The surface this nanobody covers on its target, a SAV0927 family protein from Paenibacillus, is made mostly of helices and neighbouring loops, with acidic, basic and nonpolar side chains close together.

Target sequence: MYEHLYEVTEQANVSFIGWAAEQGRYDFALIYSNHFIGKTLVVCMQTGRSTLLSEEDLTPEQVRVSFQLEDMTSAKEAVQILSTRIPALQVRDQY

Starting nanobody: QVQLQESGGGLVQAGGSLRLSCAASGNSYLTGYMGWYRQAPGKEREFVAAINRAGYIEYADSVKGRFTISRDNAKNTVYLQMNSLKPEDTAVYYCASGGPEYWGQGTQVTVSS

The structures here are computed, so every effect on binding is a prediction rather than a measurement. Numbering runs sequentially along each chain and follows no antibody scheme. Each trial makes substitutions in the best binder so far, called the template.

Trial 1. Binder Ser28 in CDR1 and Gly99 in CDR3 make no lasting target contact. Do S28I and G99E together weaken or strengthen the grip?

Prediction: They strengthen it, and this becomes the template. Ile28 only brushes target Gln94, while Glu99 forms a salt bridge with target Arg85, a charge pairing that probably helps.

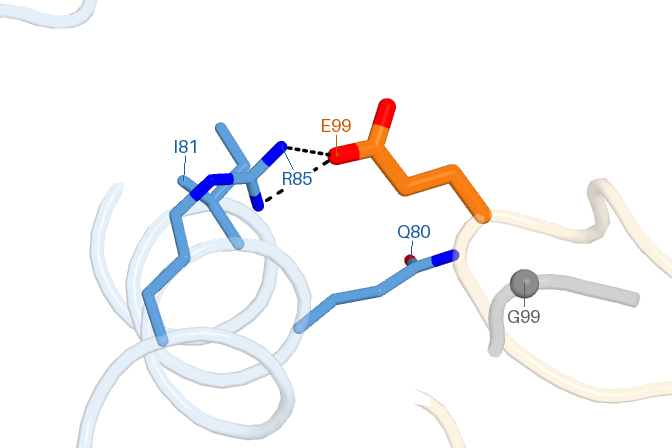
G99E near target Gln80, Ile81 and Arg85, with the old residue gray, the new one orange and the target blue. Each close-up shows one of several predicted models, with close polar atoms joined by dashes; only those that persist from model to model count as bonds in the text.

Trial 2. Binder Tyr29 rests on target Pro87, Tyr56 in CDR2 lies against target Pro60, Lys76 and Val79, and Pro100 has no steady partner. What do Y29F, Y56N and P100N do to binding?

Prediction: They weaken it greatly, leaving no reliable pose. Losing the Tyr56 ring is a plausible cause, though not isolated here.

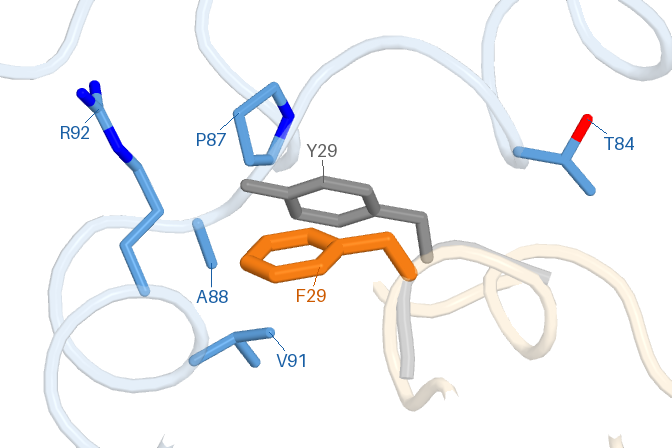
Y29F overlaid on the template's pose, near target Thr84, Pro87 and Ala88.

Trial 3. Binder Glu99 pairs with target Arg85. Is the nanobody a worse binder after E99G?

Prediction: Yes, it binds worse. Gly99 merely grazes target Thr84. This lone reversal shows that Glu99 contributes, probably through its salt bridge.

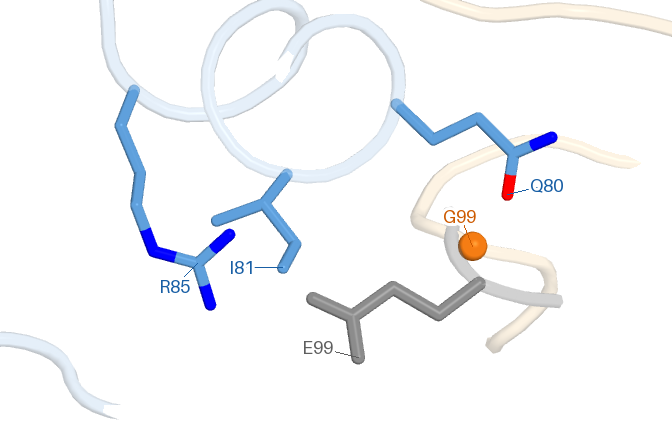
E99G near target Gln80, Ile81 and Arg85.

Trial 4. Binder Asn52 in CDR2 hydrogen-bonds to the target's Ser83 and Leu58 backbone, and Glu99 pairs with target Arg85. Would the variant with N52G and E99Q outcompete the template?

Prediction: No, it would plausibly lose by far. Its placement is uncertain, perhaps because glycine has no side chain for those bonds and glutamine has no charge.

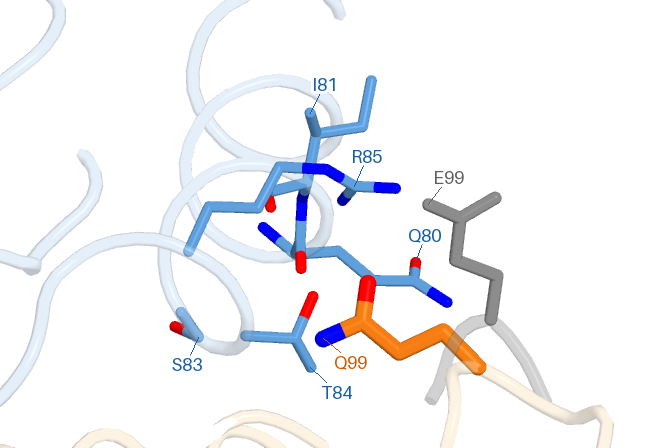
E99Q overlaid on the template's pose, near target Ser83, Thr84 and Arg85.

Trial 5. Binder Glu101 in CDR3 has no lasting target contact. Is E101D likely to strengthen binding?

Prediction: No, it is probably neutral, and the template stays. Asp101 keeps the charge and likewise finds no partner.

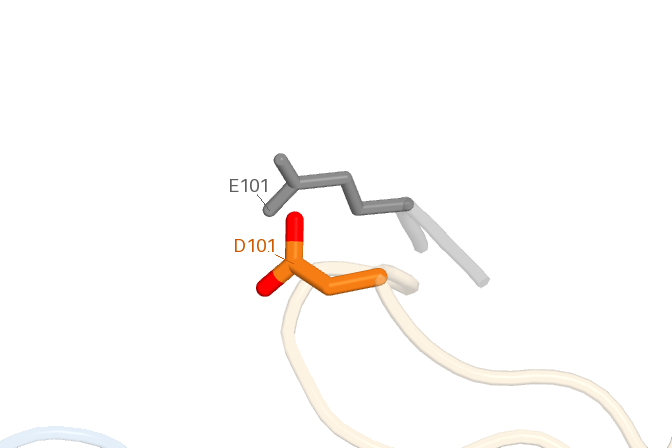
E101D, with no target residue close enough to draw.

Trial 6. Binder Leu30 in CDR1 grazes target Thr84. Does the L30P variant bind more tightly than the template?

Prediction: Yes, and it becomes the template. Pro30 touches Thr84 just as lightly, so the contacts do not explain the gain.

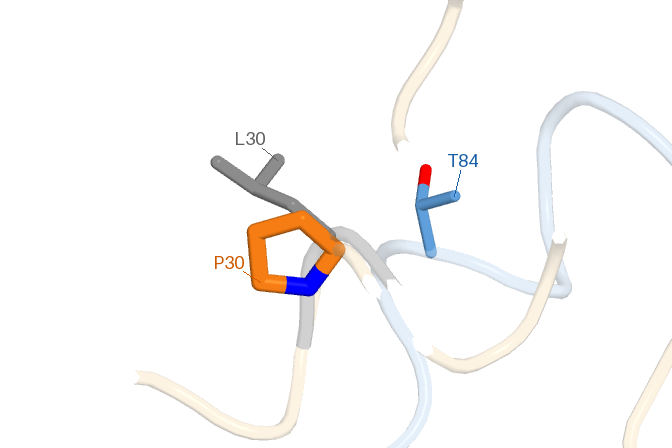
L30P beside target Thr84.

Trial 7. Binder Tyr56 lies against target Pro60, Lys76 and Val79. Does Y56K weaken or strengthen the grip?

Prediction: It weakens it greatly, and no dependable pose emerges. Lysine probably covers this patch less well than a flat ring, and may be repelled by target Lys76.

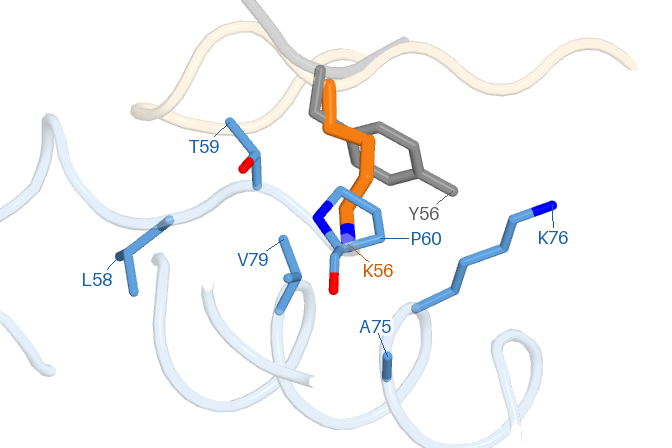
Y56K overlaid on the template's pose, near target Pro60, Lys76 and Val79.

Trial 8. Binder Arg53 in CDR2 leans on target Glu55 and forms a salt bridge with it, while Glu99 pairs with target Arg85. What do R53K and E99Y do to binding?

Prediction: They weaken it greatly, and the binder cannot be placed reliably. Tyrosine gives up the negative charge, and lysine may imperfectly replace arginine's broad guanidinium group.

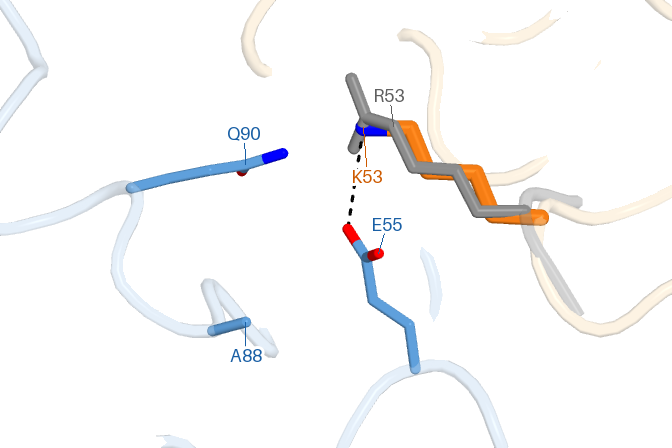
R53K near target Glu55, Ala88 and Gln90.

Trial 9. Binder Ile28 now brushes target Ala88, and Gly98 in CDR3 brushes target Thr84. Is the nanobody a worse binder after I28V and G98D?

Prediction: Yes, far worse, with no settled pose. Aspartate might crowd a spot where glycine fits, but either substitution could be responsible.

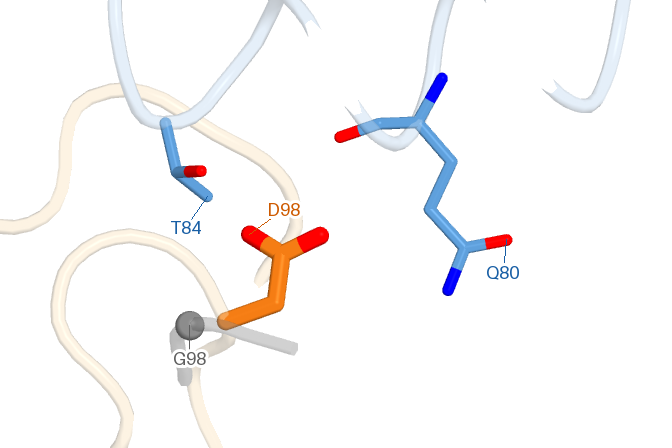
G98D overlaid on the template's pose, near target Gln80 and Thr84.

Trial 10. Binder Tyr29 rests on target Pro87, while Ile57 in CDR2 and Glu101 lack steady partners. Would the variant with Y29N, I57R and E101D outcompete the template?

Prediction: Yes, plausibly, and it becomes the template. Asn29 lightly touches target Ser83, Thr84, Pro87 and Ala88. Binder Arg57 and Asp101 remain unpaired, and Tyr56 loses its packing against target Val79. These contacts offer no clear reason for the gain.

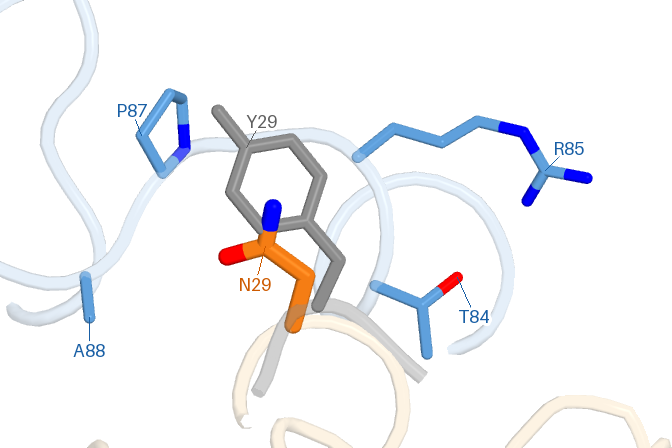
Y29N near target Thr84, Arg85, Pro87 and Ala88.

Trial 11. Binder Asn29 skims target Ser83, Thr84, Pro87 and Ala88, and Asn52 bonds to target Leu58 and Ser83. Are N29Q and N52V likely to strengthen binding?

Prediction: No, they probably weaken it greatly. Gln29 hydrogen-bonds to the target's Thr84 backbone, and Val52 sits against target Ser83. Binder Glu58 gains a salt bridge to target Lys76, and Glu99 a backbone hydrogen bond with target Gln80. Losing Asn52's hydrogen bonds may outweigh all of these.

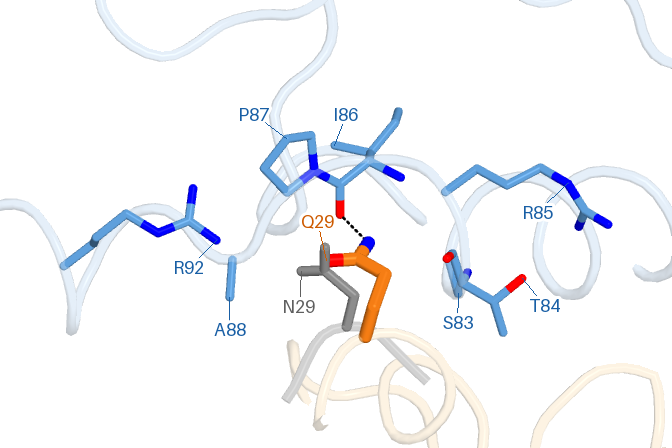
N29Q near target Ser83, Thr84, Pro87 and Ala88.

Trial 12. Binder Tyr33 in CDR1 lies on target Gln80 and Ser83, and Tyr56 on target Pro60. Does the variant with Y33G and Y56T bind more tightly than the template?

Prediction: No, binding is far weaker, and the pose is uncertain. Removing both rings probably takes away too much packing surface.

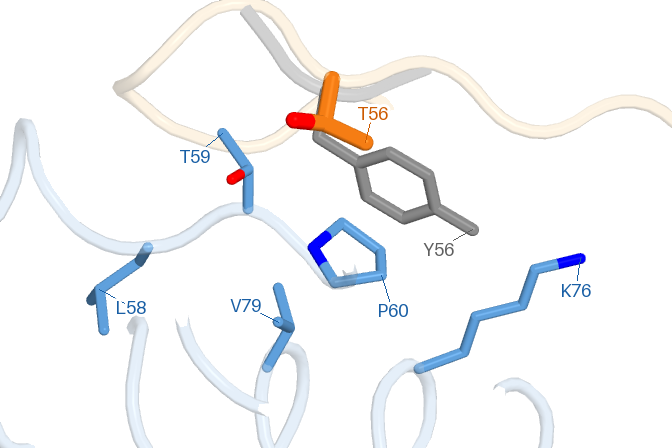
Y56T overlaid on the template's pose, near target Pro60, Lys76 and Val79.

Trial 13. Binder Tyr33 covers target Gln80 and Ser83, and Arg53 pairs with target Glu55. Do Y33T and R53S weaken or strengthen the grip?

Prediction: They weaken it greatly, leaving no trustworthy pose. Small hydroxyl side chains probably replace neither the ring's reach nor the arginine's charge.

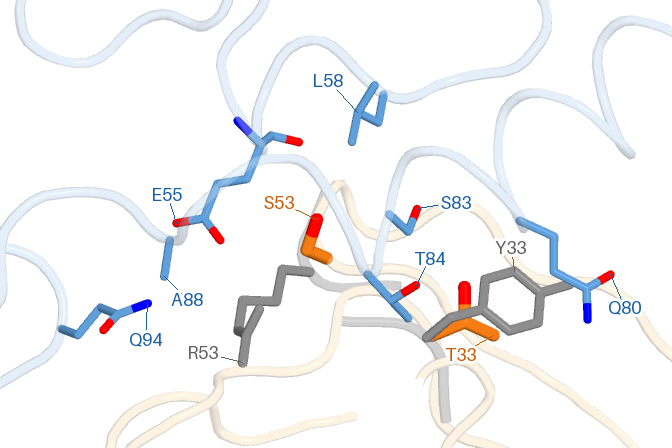
Y33T and R53S overlaid on the template's pose, near target Glu55, Gln80 and Ser83.

Trial 14. Binder Asn29 skims the target around Pro87, and Pro30 grazes target Thr84. What do N29Y and P30G do to binding?

Prediction: They weaken it greatly. Tyr29 rests on target Pro87 again and binder Ala54 packs against target Leu58, but Gly30 makes no lasting contact. Earlier templates tolerate Tyr29, so glycine loosening CDR1 is one possible cause.

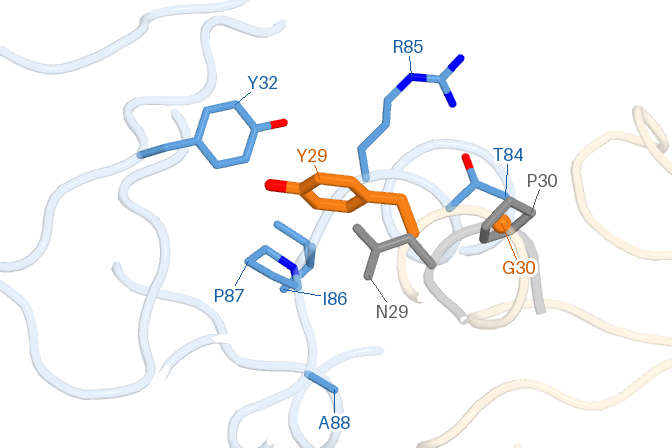
N29Y and P30G near target Thr84, Pro87 and Ala88.

Trial 15. Binder Asn29 skims the target around Pro87, and Tyr56 rests on target Pro60. Is the nanobody a worse binder after N29D and Y56F?

Prediction: Yes, far worse, with no reliable placement. Both substitutions roughly preserve shape, which suggests that the new charge, the missing hydroxyl or both are costly.

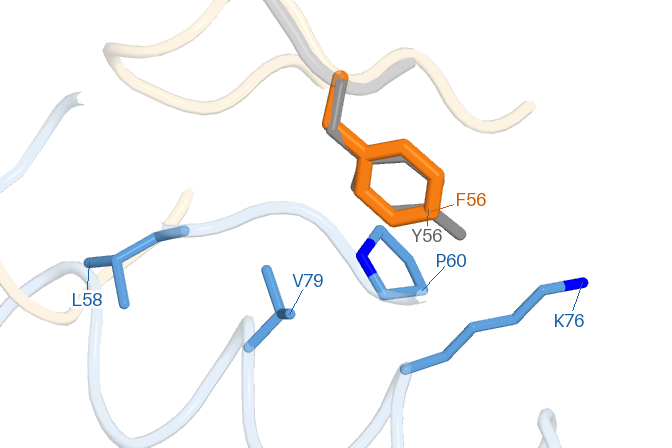
Y56F overlaid on the template's pose, near target Pro60, Lys76 and Val79.

Trial 16. Binder Arg53 and Glu99 pair with target Glu55 and Arg85, respectively. Would the variant with R53K and E99Q outcompete the template?

Prediction: No, it would plausibly lose by a wide margin. The pose shifts, bringing binder Ala54 against target Leu58 and Tyr56 against target Val79. Lys53 keeps its packing and salt bridge, but Gln99 settles on target Thr84. The lost Arg85 bridge probably contributes, though lysine may also carry a cost.

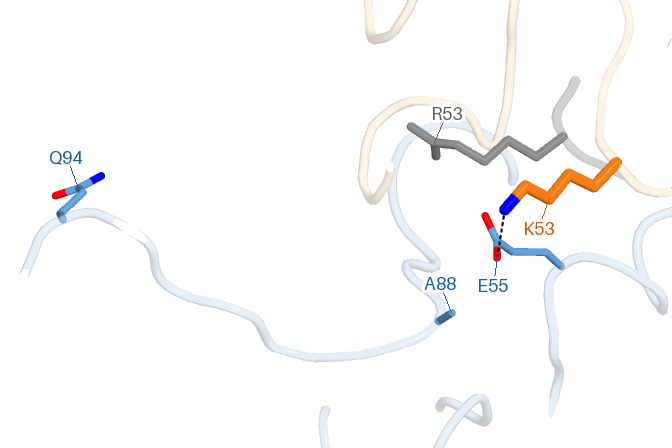
R53K near target Glu55, Ala88 and Gln94.

Trial 17. Binder Pro30 grazes target Thr84, and Ala54 in CDR2 rests on target Glu56. Are P30L and A54P likely to strengthen binding?

Prediction: Yes, likely, and both are kept. Each position retains its contact, while binder Asn29 gains a hydrogen bond to the target's Ala88 backbone and Glu58 gains packing and a salt bridge with target Lys76. Since P30L reverses an earlier gain, Pro54 stiffening CDR2 is a plausible reason, though it is never tried alone.

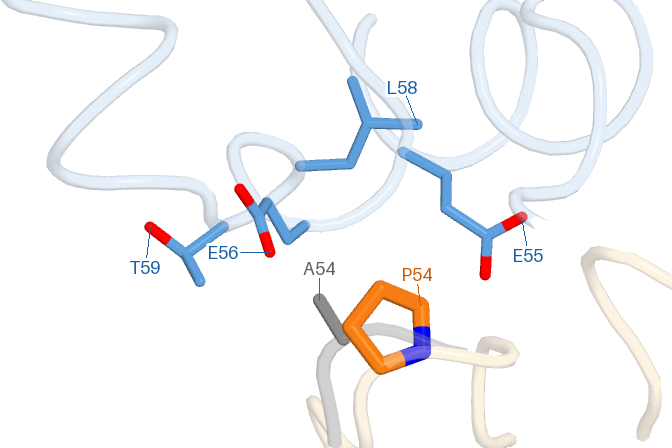
A54P near target Glu55, Glu56 and Leu58.

This last template is the best design overall, predicted to bind far better than the start and with a confidently modelled interface. It carries S28I, Y29N, A54P, I57R, G99E and E101D.

Final nanobody: QVQLQESGGGLVQAGGSLRLSCAASGNINLTGYMGWYRQAPGKEREFVAAINRPGYREYADSVKGRFTISRDNAKNTVYLQMNSLKPEDTAVYYCASGEPDYWGQGTQVTVSS

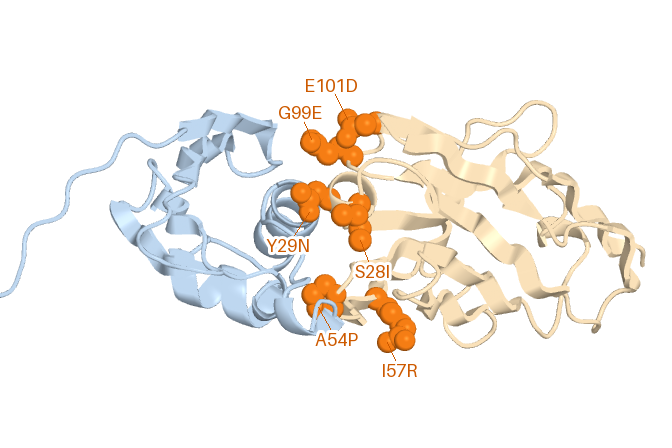
The final complex, with the target pale blue, the binder pale orange and side chains that differ from the start as orange spheres.

The predictions favor a binder that complements the target's charges: Glu99 facing target Arg85, Arg53 facing target Glu55, and Glu58 facing target Lys76. Of these, only Glu99 is tested alone. They also favor tyrosine at binder position 56 against target Pro60, tyrosine at 33 against target Gln80 and Ser83, and asparagine at 52 bonding to target Leu58 and Ser83.

With less certainty, they favor a small neutral amide at binder position 29 beside target Ala88, proline at 54 against target Glu56, and glycine at 98, whose backbone hydrogen-bonds to target Gln80. They disfavor lysine at 56 and losing the acid at 99. Variants that shrink the tyrosines, replace Asn52 or Arg53, or put glycine at 30 or aspartate at 29 or 98 also fare poorly, although each of those substitutions appears only in combination.